Student: The target is holo-[acyl-carrier-protein] synthase: MATLGIGTTIVECVRIANMIDRHGEQFLLRVYTGSEIDRCVESAQASQMFASRWAAKEATLKAMNCYRQQIMWTDIEVVVDRATGPSISLYGRAQQWAEMHGIETLHVSLAACRTHATAYVVATDED

The starting nanobody, numbered sequentially like the target, is: QVQLQESGGGLVQAGGSLRLSCAASGRTDSIFLMGWYRQAPGKERELVATINNRGYTYYADSVRGRFTIARDNAKNTVYLQMNSLNPEDTAVYYCNASEQGFGPEDFYEYWGQGTQVTVSS

Predicted starting complex, target first:
Amino acid sequence: MATLGIGTTIVECVRIANMIDRHGEQFLLRVYTGSEIDRCVESAQASQMFASRWAAKEATLKAMNCYRQQIMWTDIEVVVDRATGPSISLYGRAQQWAEMHGIETLHVSLAACRTHATAYVVATDED
Amino acid sequence: QVQLQESGGGLVQAGGSLRLSCAASGRTDSIFLMGWYRQAPGKERELVATINNRGYTYYADSVRGRFTIARDNAKNTVYLQMNSLNPEDTAVYYCNASEQGFGPEDFYEYWGQGTQVTVSS
């Protein structure tokens, strides 16, 4: 197993909250999948949940070295399983980029506090 | 550059239906959101419906349940099925598309020239 890339991002929860307040559903549809939106909107900690997924998507772009490739953020999906933790699913051009560059697995860790969310993503050529 | 071409507008009696189409051409690989806005005379342009590249939709409250948006990614075309039309739906309908830029907040928007929808009583 080789590490093909690493990415990390820290984001202020209030910044995400302000974008949601200012732009509403249009912001959400531009950044998040429907499954992510459904998961986050009913939470008492919605800002933290949206911010952690934002951080994960950006960290994924960094780990895949595709930040400048105009990858749609809705093609990077953060899935959180209560038993197995967070994972990243790729679609469309993000998936094609990963396949072309031998990226088999994206490992992700999420953390948040009241004010900040962070994500750490490692791209590898094996599971 | 992305170009948008609307079609399907026209005159219809109240209670009737119309289907709008908007085809995108040019560099369409990074279009993550398409939708429809409308502007009635003397009013501000307002959002009607949007659909992202993953098929998730948003509808304005005034059209929810009456209008349906659909997207064919292979054809880069968005459709708006408008049912149970009433005179308050009379407006110029504009197609809109959003292209992903180089950062998460960097989006390029494109607009069609608009198509008139007129609902007579």
């Amino acid at each position: 197993m080789a590490t093909l890339g690493i990415g990390t991002t820290i984001v202020e929860c209030v910044r995400i909250a302000n974008m949601i307040d200012r732009h509403g559903e249009q912001f959400l549809l531009r950044v998040y999948t429907g499954s992510e939106i459904d998961r986050c909107v009913e939470s008492a900690q919605a800002s933290q949940m949206f911010a952690s997924r934002w951080a994960a998507k950006e960290a994924t772009l960094k780990a895949m070295n595709c930040y400048r490739q105009q990858i749609m953020w809705t093609d990077i999906e953060v899935v959180v399983d209560r038993a197995t933790g967070p994972s990243i699913s790729l679609y469309g051009r993000a998936q094609q980029w990963a396949e072309m560059h031998g990226i088999e697995t994206l490992h992700v860790s999420l953390a948040a506090c009241r004010t900040h969310a962070t994500a750490y993503v490692v791209a590898t050529d094996e599971d | 550059q992305v170009q948008l071409q609307e079609s399907g507008g026209g005159l219809v009696q109240a209670g009737g239906s119309l289907r709008l189409s908007c085809a995108a051409s040019g560099r369409t690989d990074s279009i993550f959101l398409m939708g429809w806005y409308r502007q009635a005379p003397g009013k501000e342009r307002e959002l009607v419906a949007t659909i992202n590249n993953r098929g998730y939709t948003y509808y304005a409250d005034s059209v929810r349940g009456r209008f349906t948006i659909a997207r064919d990614n292979a054809k880069n075309t968005v459709y708006l099925q408008m049912n149970s039309l009433n005179p308050e739906d009379t407006a110029v309908y504009y197609c809109n598309a959003s292209e992903q830029g180089f950062g998460p907040e960097d989006f390029y928007e494109y607009w069609g020239q608009g198509t008139q929808v007129t609902v007579s009583s």

Tutor: All structures and binding outcomes here come from computed models of the complex, not from measurements.

Student: The first candidate has Y56N and Y58H in CDR2. The binder's Tyr56 rests on target Leu29 and Gly34, and its Tyr58 on target Glu25. Is this affinity-enhancing, affinity-reducing or neutral?

Tutor: Affinity-reducing, by prediction. His58 hydrogen-bonds to target Glu25 and meets Leu29, but Asn56 finds no stable partner and the nanobody shifts. Losing the broad ring at 56 may be the cause, though the substitutions are not tested separately.

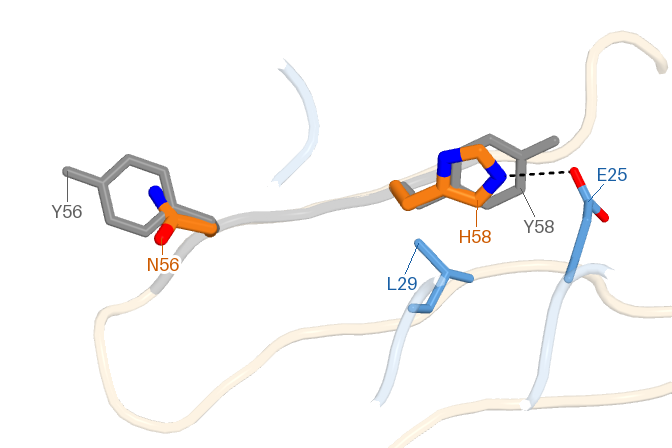
Y56N and Y58H near target Glu25 and Leu29, with the old binder overlaid on the new pose, old side chains gray, new ones orange and target residues blue. These views use one predicted model apiece and draw its polar contacts as dashes; the text follows the consensus of the predictions, so the two can differ.

Student: Is N52Q with T57I a gain-of-affinity pair? Binder Asn52 hydrogen-bonds to the backbone of target Leu29, a residue that binder Thr57 only grazes.

Tutor: Yes, predicted affinity improves, and this becomes the parent sequence. Gln52 bonds to the backbones of both target Leu29 and Tyr32, while Ile57 makes no lasting contact. Glutamine's extra methylene probably gives the amide the reach for that second bond.

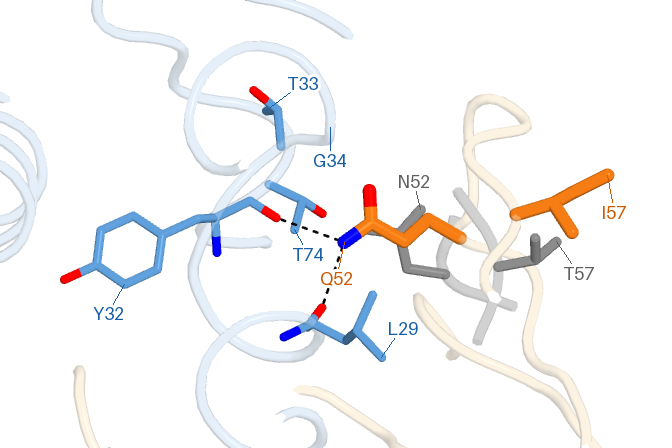
N52Q and T57I, with target Leu29, Tyr32 and Thr74.

Student: Would Y56R with F102E help or hurt? Binder Tyr56 still lies against target Leu29 and Gly34, and Phe102 in CDR3 against target Gln70.

Tutor: Hurt, and badly, in the model. Arg56 keeps target Gly34 and forms a salt bridge with Asp38, but leaves Leu29. Glu102 only brushes target Tyr67 and Trp73. A new charge pair apparently cannot repay the loss of two aromatic contacts.

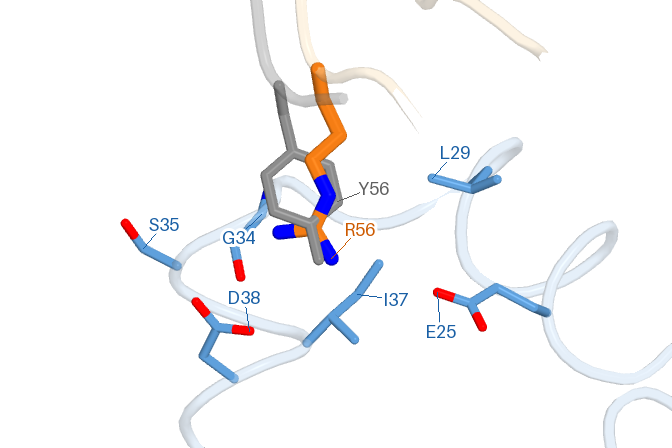
Y56R beside target Leu29, Gly34 and Asp38.

Student: How would you classify S30G with S98A? Ser30 in CDR1 hydrogen-bonds to target Arg93, and Ser98 in CDR3 just reaches target Arg30.

Tutor: Neutral for predicted affinity, so the parent sequence stays. Gly30 skims target Met72, and Ala98 has no regular partner. Neither serine hydroxyl seems to contribute much.

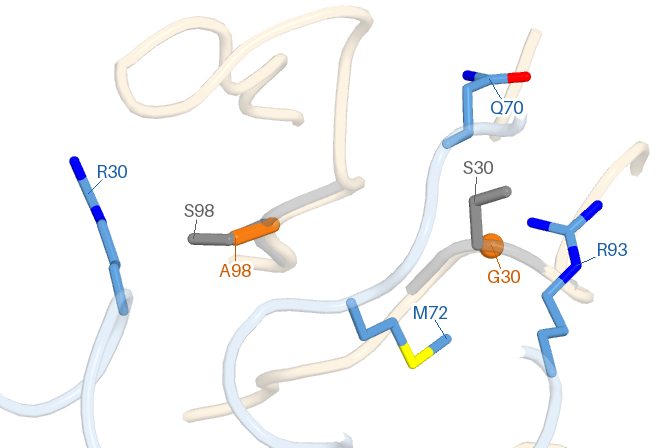
S30G and S98A, with target Arg30, Met72 and Arg93.

Student: Does D29S with Y56R gain affinity? Asp29 in CDR1 lightly touches target Met72, and binder Tyr56 covers target Leu29 and Gly34.

Tutor: No, predicted affinity falls sharply. The model cannot place this candidate reliably, so there are no contacts to interpret. All three candidates replacing Tyr56 fare worse, which suggests its ring matters, although each carries a second substitution.

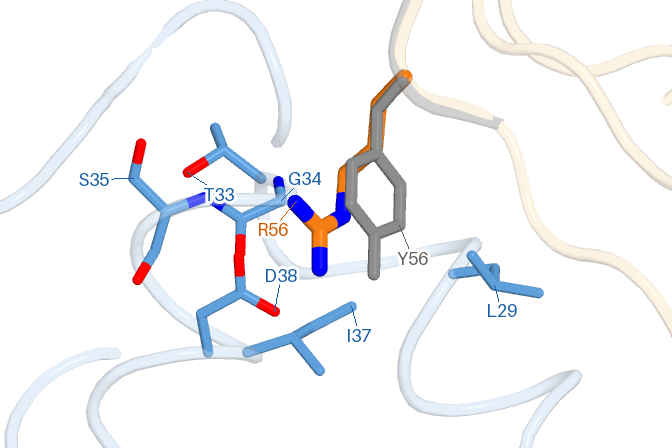
Y56R overlaid on the parent's pose, near target Leu29, Gly34 and Asp38.

Student: Would D29F, S30G and F32A together in CDR1 help or hurt? Binder Asp29 grazes target Met72, Ser30 bonds to target Arg93, and Phe32 sits against target Arg30 and Met72.

Tutor: They are predicted to help, and all three enter the parent sequence. Phe29 lies against target Gln70 and Arg93, while Gly30 and Ala32 make only faint contact. Binder Leu33 now meets target Arg30. The new ring may suit the flat ends of glutamine and arginine, and trimming position 32 may let its neighbor approach, but the credit cannot be divided.

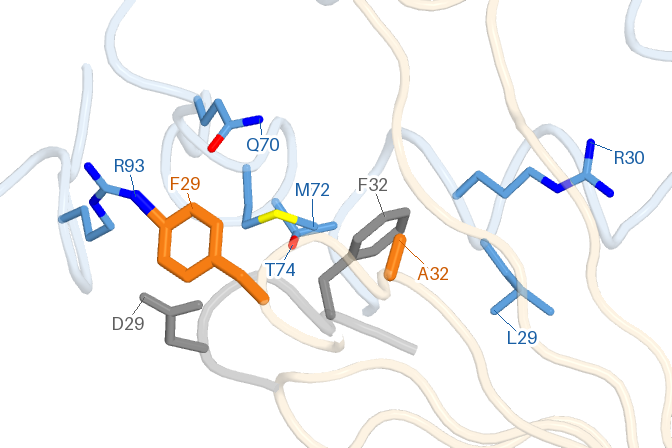
D29F and F32A among target Arg30, Gln70, Met72 and Arg93.

Student: Classify Q100Y, G103R and F107Y in CDR3. Binder Gln100 hydrogen-bonds to the backbones of target Ile71 and Trp73 and lies against Met72 and Trp73. Binder Gly103 grazes target Trp73, and Phe107 rests on target Arg30.

Tutor: Strongly affinity-reducing, as modelled. Tyr100 bonds to the backbone of target Arg30 and keeps Met72, but both original backbone bonds disappear. Arg103 hardly reaches target Tyr67, and Tyr107 stays on Arg30. I suspect the loss of glutamine's amide, which can donate and accept hydrogen bonds in a small space.

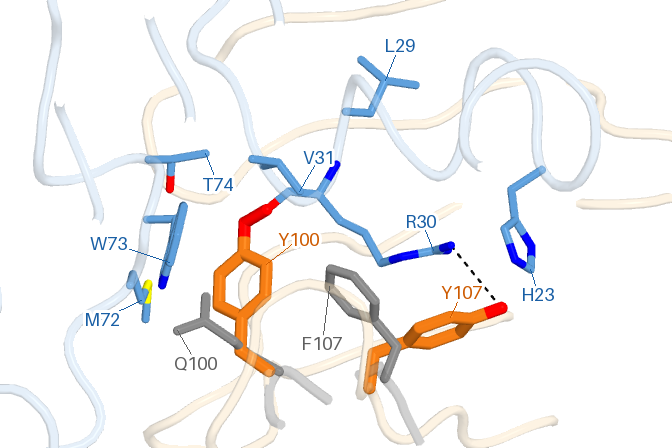
Q100Y and F107Y near target Arg30, Met72 and Trp73.

Student: Is there a gain from just Q100Y and F107Y, replacing the same glutamine at target Ile71 to Trp73 and phenylalanine at target Arg30?

Tutor: No, computed affinity again drops steeply. Both tyrosines touch and hydrogen-bond to target Arg30, yet the bonds to Ile71 and Trp73 are missing. The loss evidently does not require G103R, and new hydrogen bonds need not be worth the ones they replace.

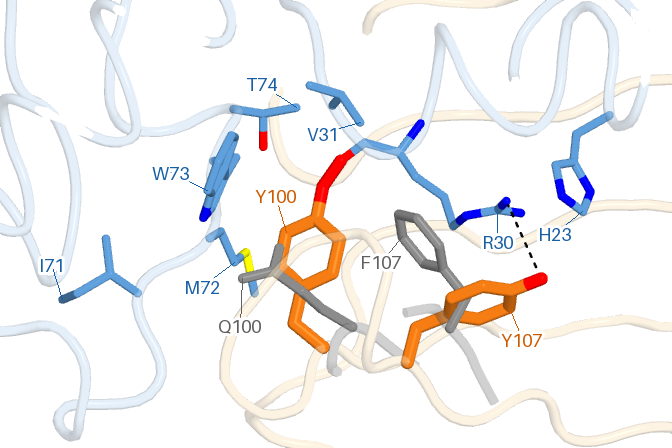
Q100Y and F107Y, with target His23, Arg30, Ile71 and Trp73.

Student: Would Q100Y with G103R help or hurt? Both old residues touch target Trp73, the glycine only faintly.

Tutor: Hurt, according to the prediction, though less severely. Tyr100 leans on target Arg30 and Met72 without hydrogen bonds, and Arg103 has no consistent contact. Q100Y is the substitution these three candidates share, making it the likeliest cause.

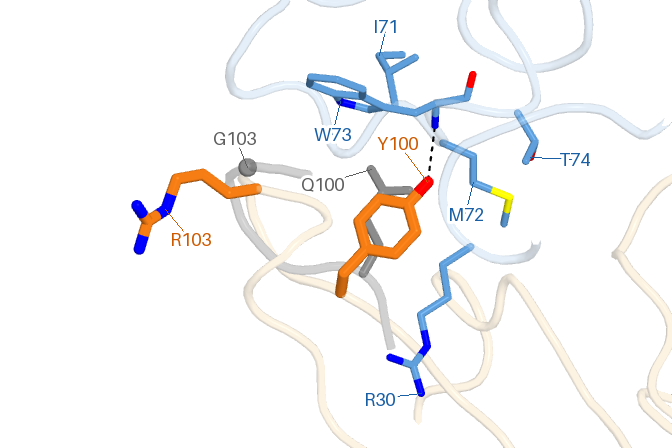
Q100Y and G103R, with target Arg30, Met72 and Trp73.

Student: Where does F102D with F107Y fall? Binder Phe102 now only brushes target Tyr67 and Trp73, while Phe107 lies on target Arg30.

Tutor: Neutral in the model, so it is not kept. Asp102 makes glancing contact with target Trp54 and Trp73, and Tyr107 adds target His23 alongside Arg30. Position 102 seems too loosely engaged here to matter much, and tyrosine at 107 looks tolerable.

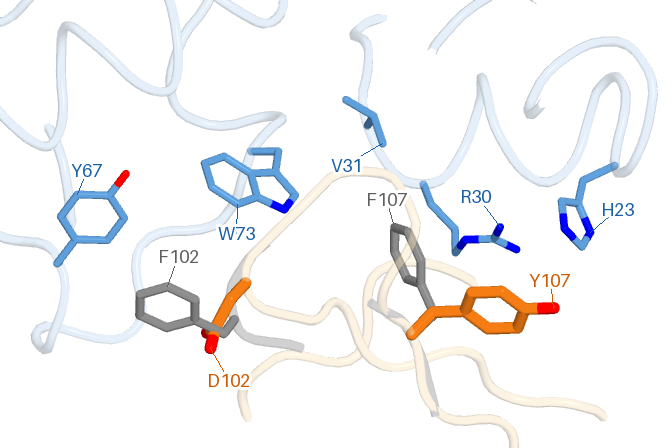
F102D and F107Y near target His23, Arg30, Tyr67 and Trp73.

Student: Is G30S with Q100Y a gain-of-affinity pair? Binder Gly30 skims target Met72, and Gln100 holds the target backbone at Ile71 and Trp73.

Tutor: No, it reduces predicted affinity. Ser30 meets target Gln70, and Tyr100 settles among target Phe27, Arg30, Val31 and Trp73. Even these largely hydrophobic surroundings appear not to compensate for the lost backbone bonds.

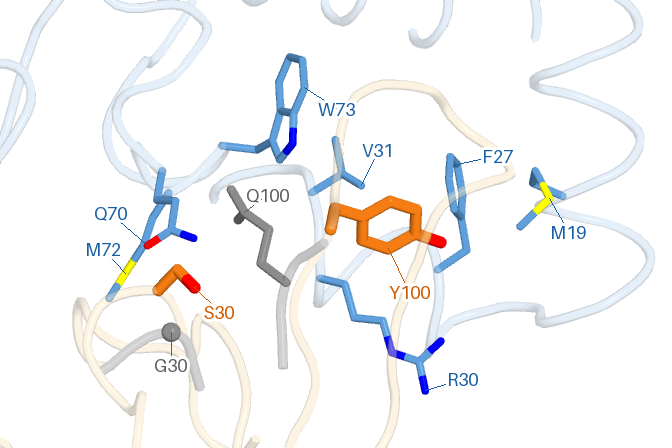
G30S and Q100Y, with target Phe27, Val31, Gln70 and Trp73.

Student: Would R54Y with E105D help or hurt? Arg54 in CDR2 lies against target Thr74 and Tyr91. Glu105 in CDR3 forms a salt bridge with target Arg15 and touches Met19 and Trp54.

Tutor: The pair is expected to hurt. Asp105 keeps the same partners. Tyr54 stays on target Thr74 and hydrogen-bonds to Asp75 but leaves Tyr91, and binder Phe29 loses target Arg93. That points tentatively to position 54, where a long, positive side chain may better suit the aromatic and acidic neighbors.

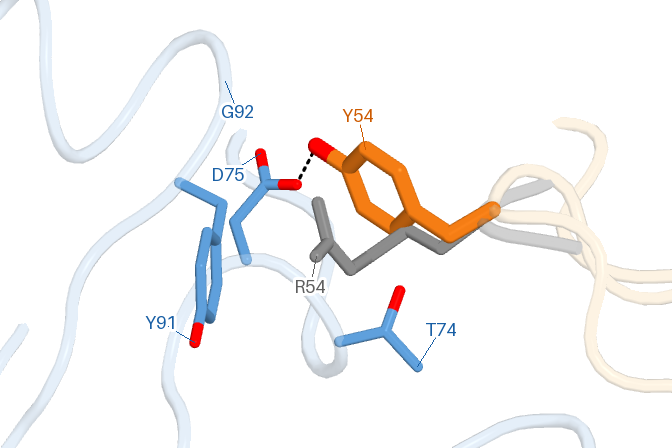
R54Y beside target Thr74, Asp75 and Tyr91.

Student: Classify G30S, Q100Y and F102D together. Binder Gly30 grazes target Met72, Gln100 bonds to target Ile71 and Trp73, and Phe102 brushes target Tyr67 and Trp73.

Tutor: Affinity-reducing, by prediction. Ser30 and Asp102 scarcely engage, while Tyr100 again sits among target Phe27, Arg30, Val31 and Trp73. Tyrosine at 100 never appears alone, but it accompanies a loss in all five combinations, plausibly because it cannot reproduce glutamine's bonding.

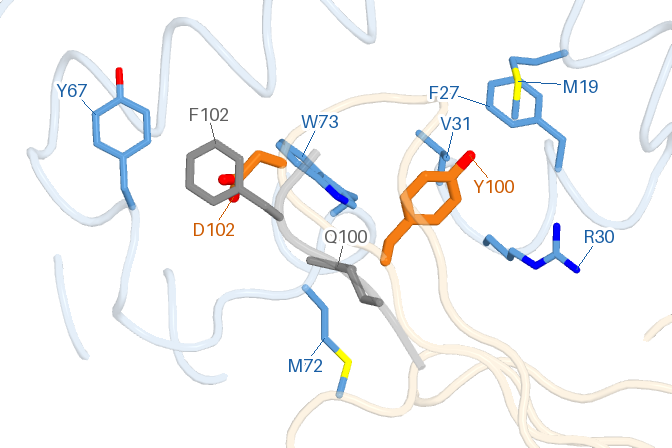
Q100Y and F102D near target Phe27, Val31, Tyr67 and Trp73.

Student: Does F102D with E109D gain affinity? In CDR3, Phe102 has those faint contacts with target Tyr67 and Trp73, and Glu109 has no stable partner.

Tutor: No, modelled affinity is essentially unchanged, and the parent sequence stays. Asp102 grazes target Trp73, and Asp109 forms a salt bridge with target Arg30. Binder Leu33 loses that same arginine and Tyr56 loses a bond to target Asp38, so the effects may cancel.

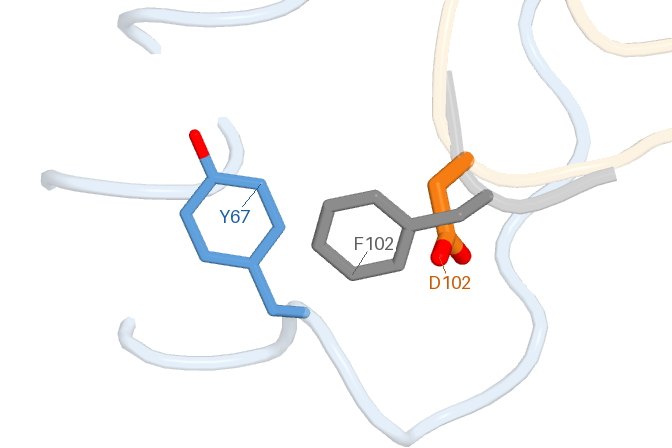
F102D beside target Tyr67.

Student: Would I57A with F107Y help or hurt? Binder Ile57 has no lasting target contact, and Phe107 rests on target Arg30.

Tutor: Help, the model says, and both join the parent sequence. Tyr107 spans target Met19, His23 and Arg30, and binder Asn53 regains a hydrogen bond to target Asp75. Broader packing may contribute, but F107Y with F102D is neutral, so I57A may matter too. Ala57 has no steady contact that would explain how.

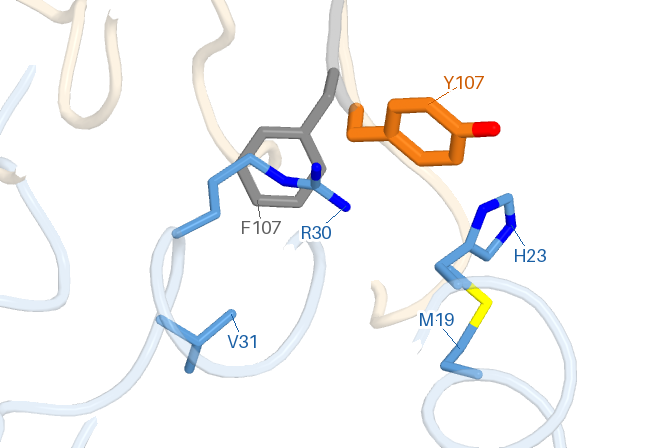
F107Y among target Met19, His23, Arg30 and Val31.

Student: How do you classify G30S with Y107A? Binder Gly30 skims target Gln70 and Met72, and Tyr107 covers target Met19, His23 and Arg30.

Tutor: Affinity-reducing, as computed. Ser30 just reaches target Gln70. Ala107 retains only target Arg30, and binder Gln100 loses its hold on that residue. A methyl group is probably too small to cover the helical surface that the ring spans.

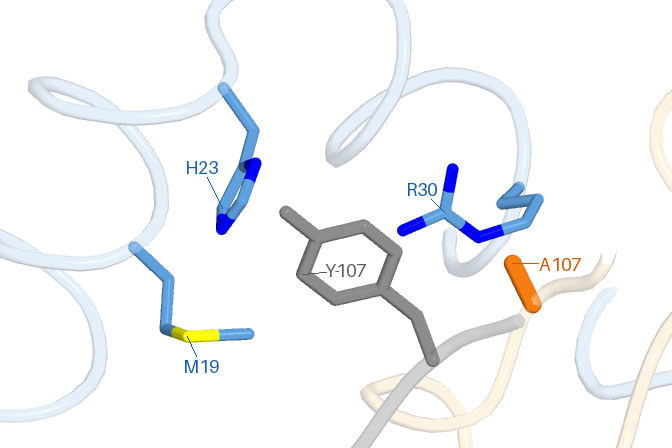
Y107A, with target Met19, His23 and Arg30.

Student: Is Q52I with Y58M a gain-of-affinity pair? Binder Gln52 touches target Leu29 and bonds to the backbones of Leu29 and Tyr32. Binder Tyr58 lies on target Glu25 and Leu29.

Tutor: No, predicted affinity is far lower. Ile52 still touches target Leu29, but its side chain cannot hydrogen-bond. Met58 keeps only target Glu25, and binder Tyr56 leaves target Gly34. The missing backbone bonds are a likely cause, perhaps compounded by losing the ring at 58.

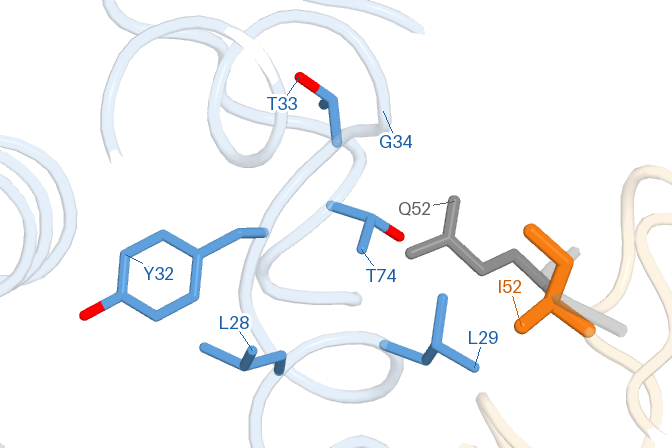
Q52I near target Leu29, Tyr32 and Gly34.

Student: Which candidate is best overall?

Tutor: The one carrying D29F, S30G, F32A, N52Q, T57A and F107Y relative to the start. Its modelled interface is confident, and its predicted binding is far better than the starting nanobody's. Its sequence is: QVQLQESGGGLVQAGGSLRLSCAASGRTFGIALMGWYRQAPGKERELVATIQNRGYAYYADSVRGRFTIARDNAKNTVYLQMNSLNPEDTAVYYCNASEQGFGPEDYYEYWGQGTQVTVSS

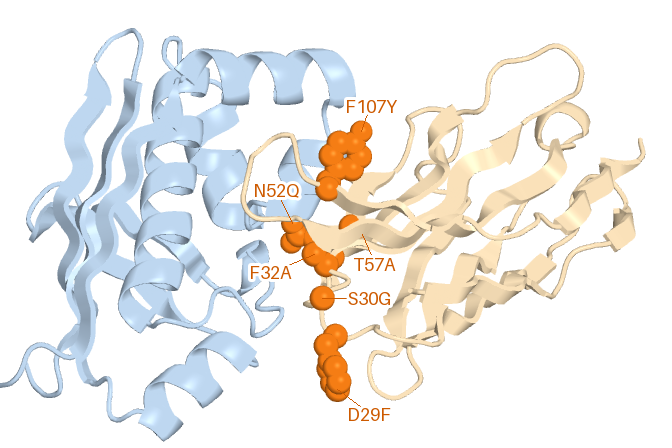
The whole final complex, with the target pale blue, the binder pale orange and side chains that differ from the start as orange spheres.

Student: What does this target want from a binder?

Tutor: In CDR2, the predictions favor an amide at 52 long enough to reach the target backbone at Leu29 and Tyr32, with tyrosines at 56 and 58 around target Leu29. Polar Asn53 and positive Arg54 on the binder complement target Thr74 and Asp75.

In CDR3, they favor glutamine at 100, which in the final model hydrogen-bonds to target Arg30 and lies against Val31, Trp54 and Trp73. Tyrosine at 107 covers target Met19, His23 and Arg30, and an acid at 105 pairs with target Arg15. In CDR1, they favor a ring at 29 against target Arg93, combined with small residues at 30 and 32.

They disfavor candidates that put tyrosine at binder position 54 or 100, remove the rings at 56 or 107, or make 52 hydrophobic, though each is judged alongside other substitutions. Candidates with new salt bridges from 56 or 109 bring no predicted gain, so preserving the amide hydrogen bonds and aromatic packing comes first.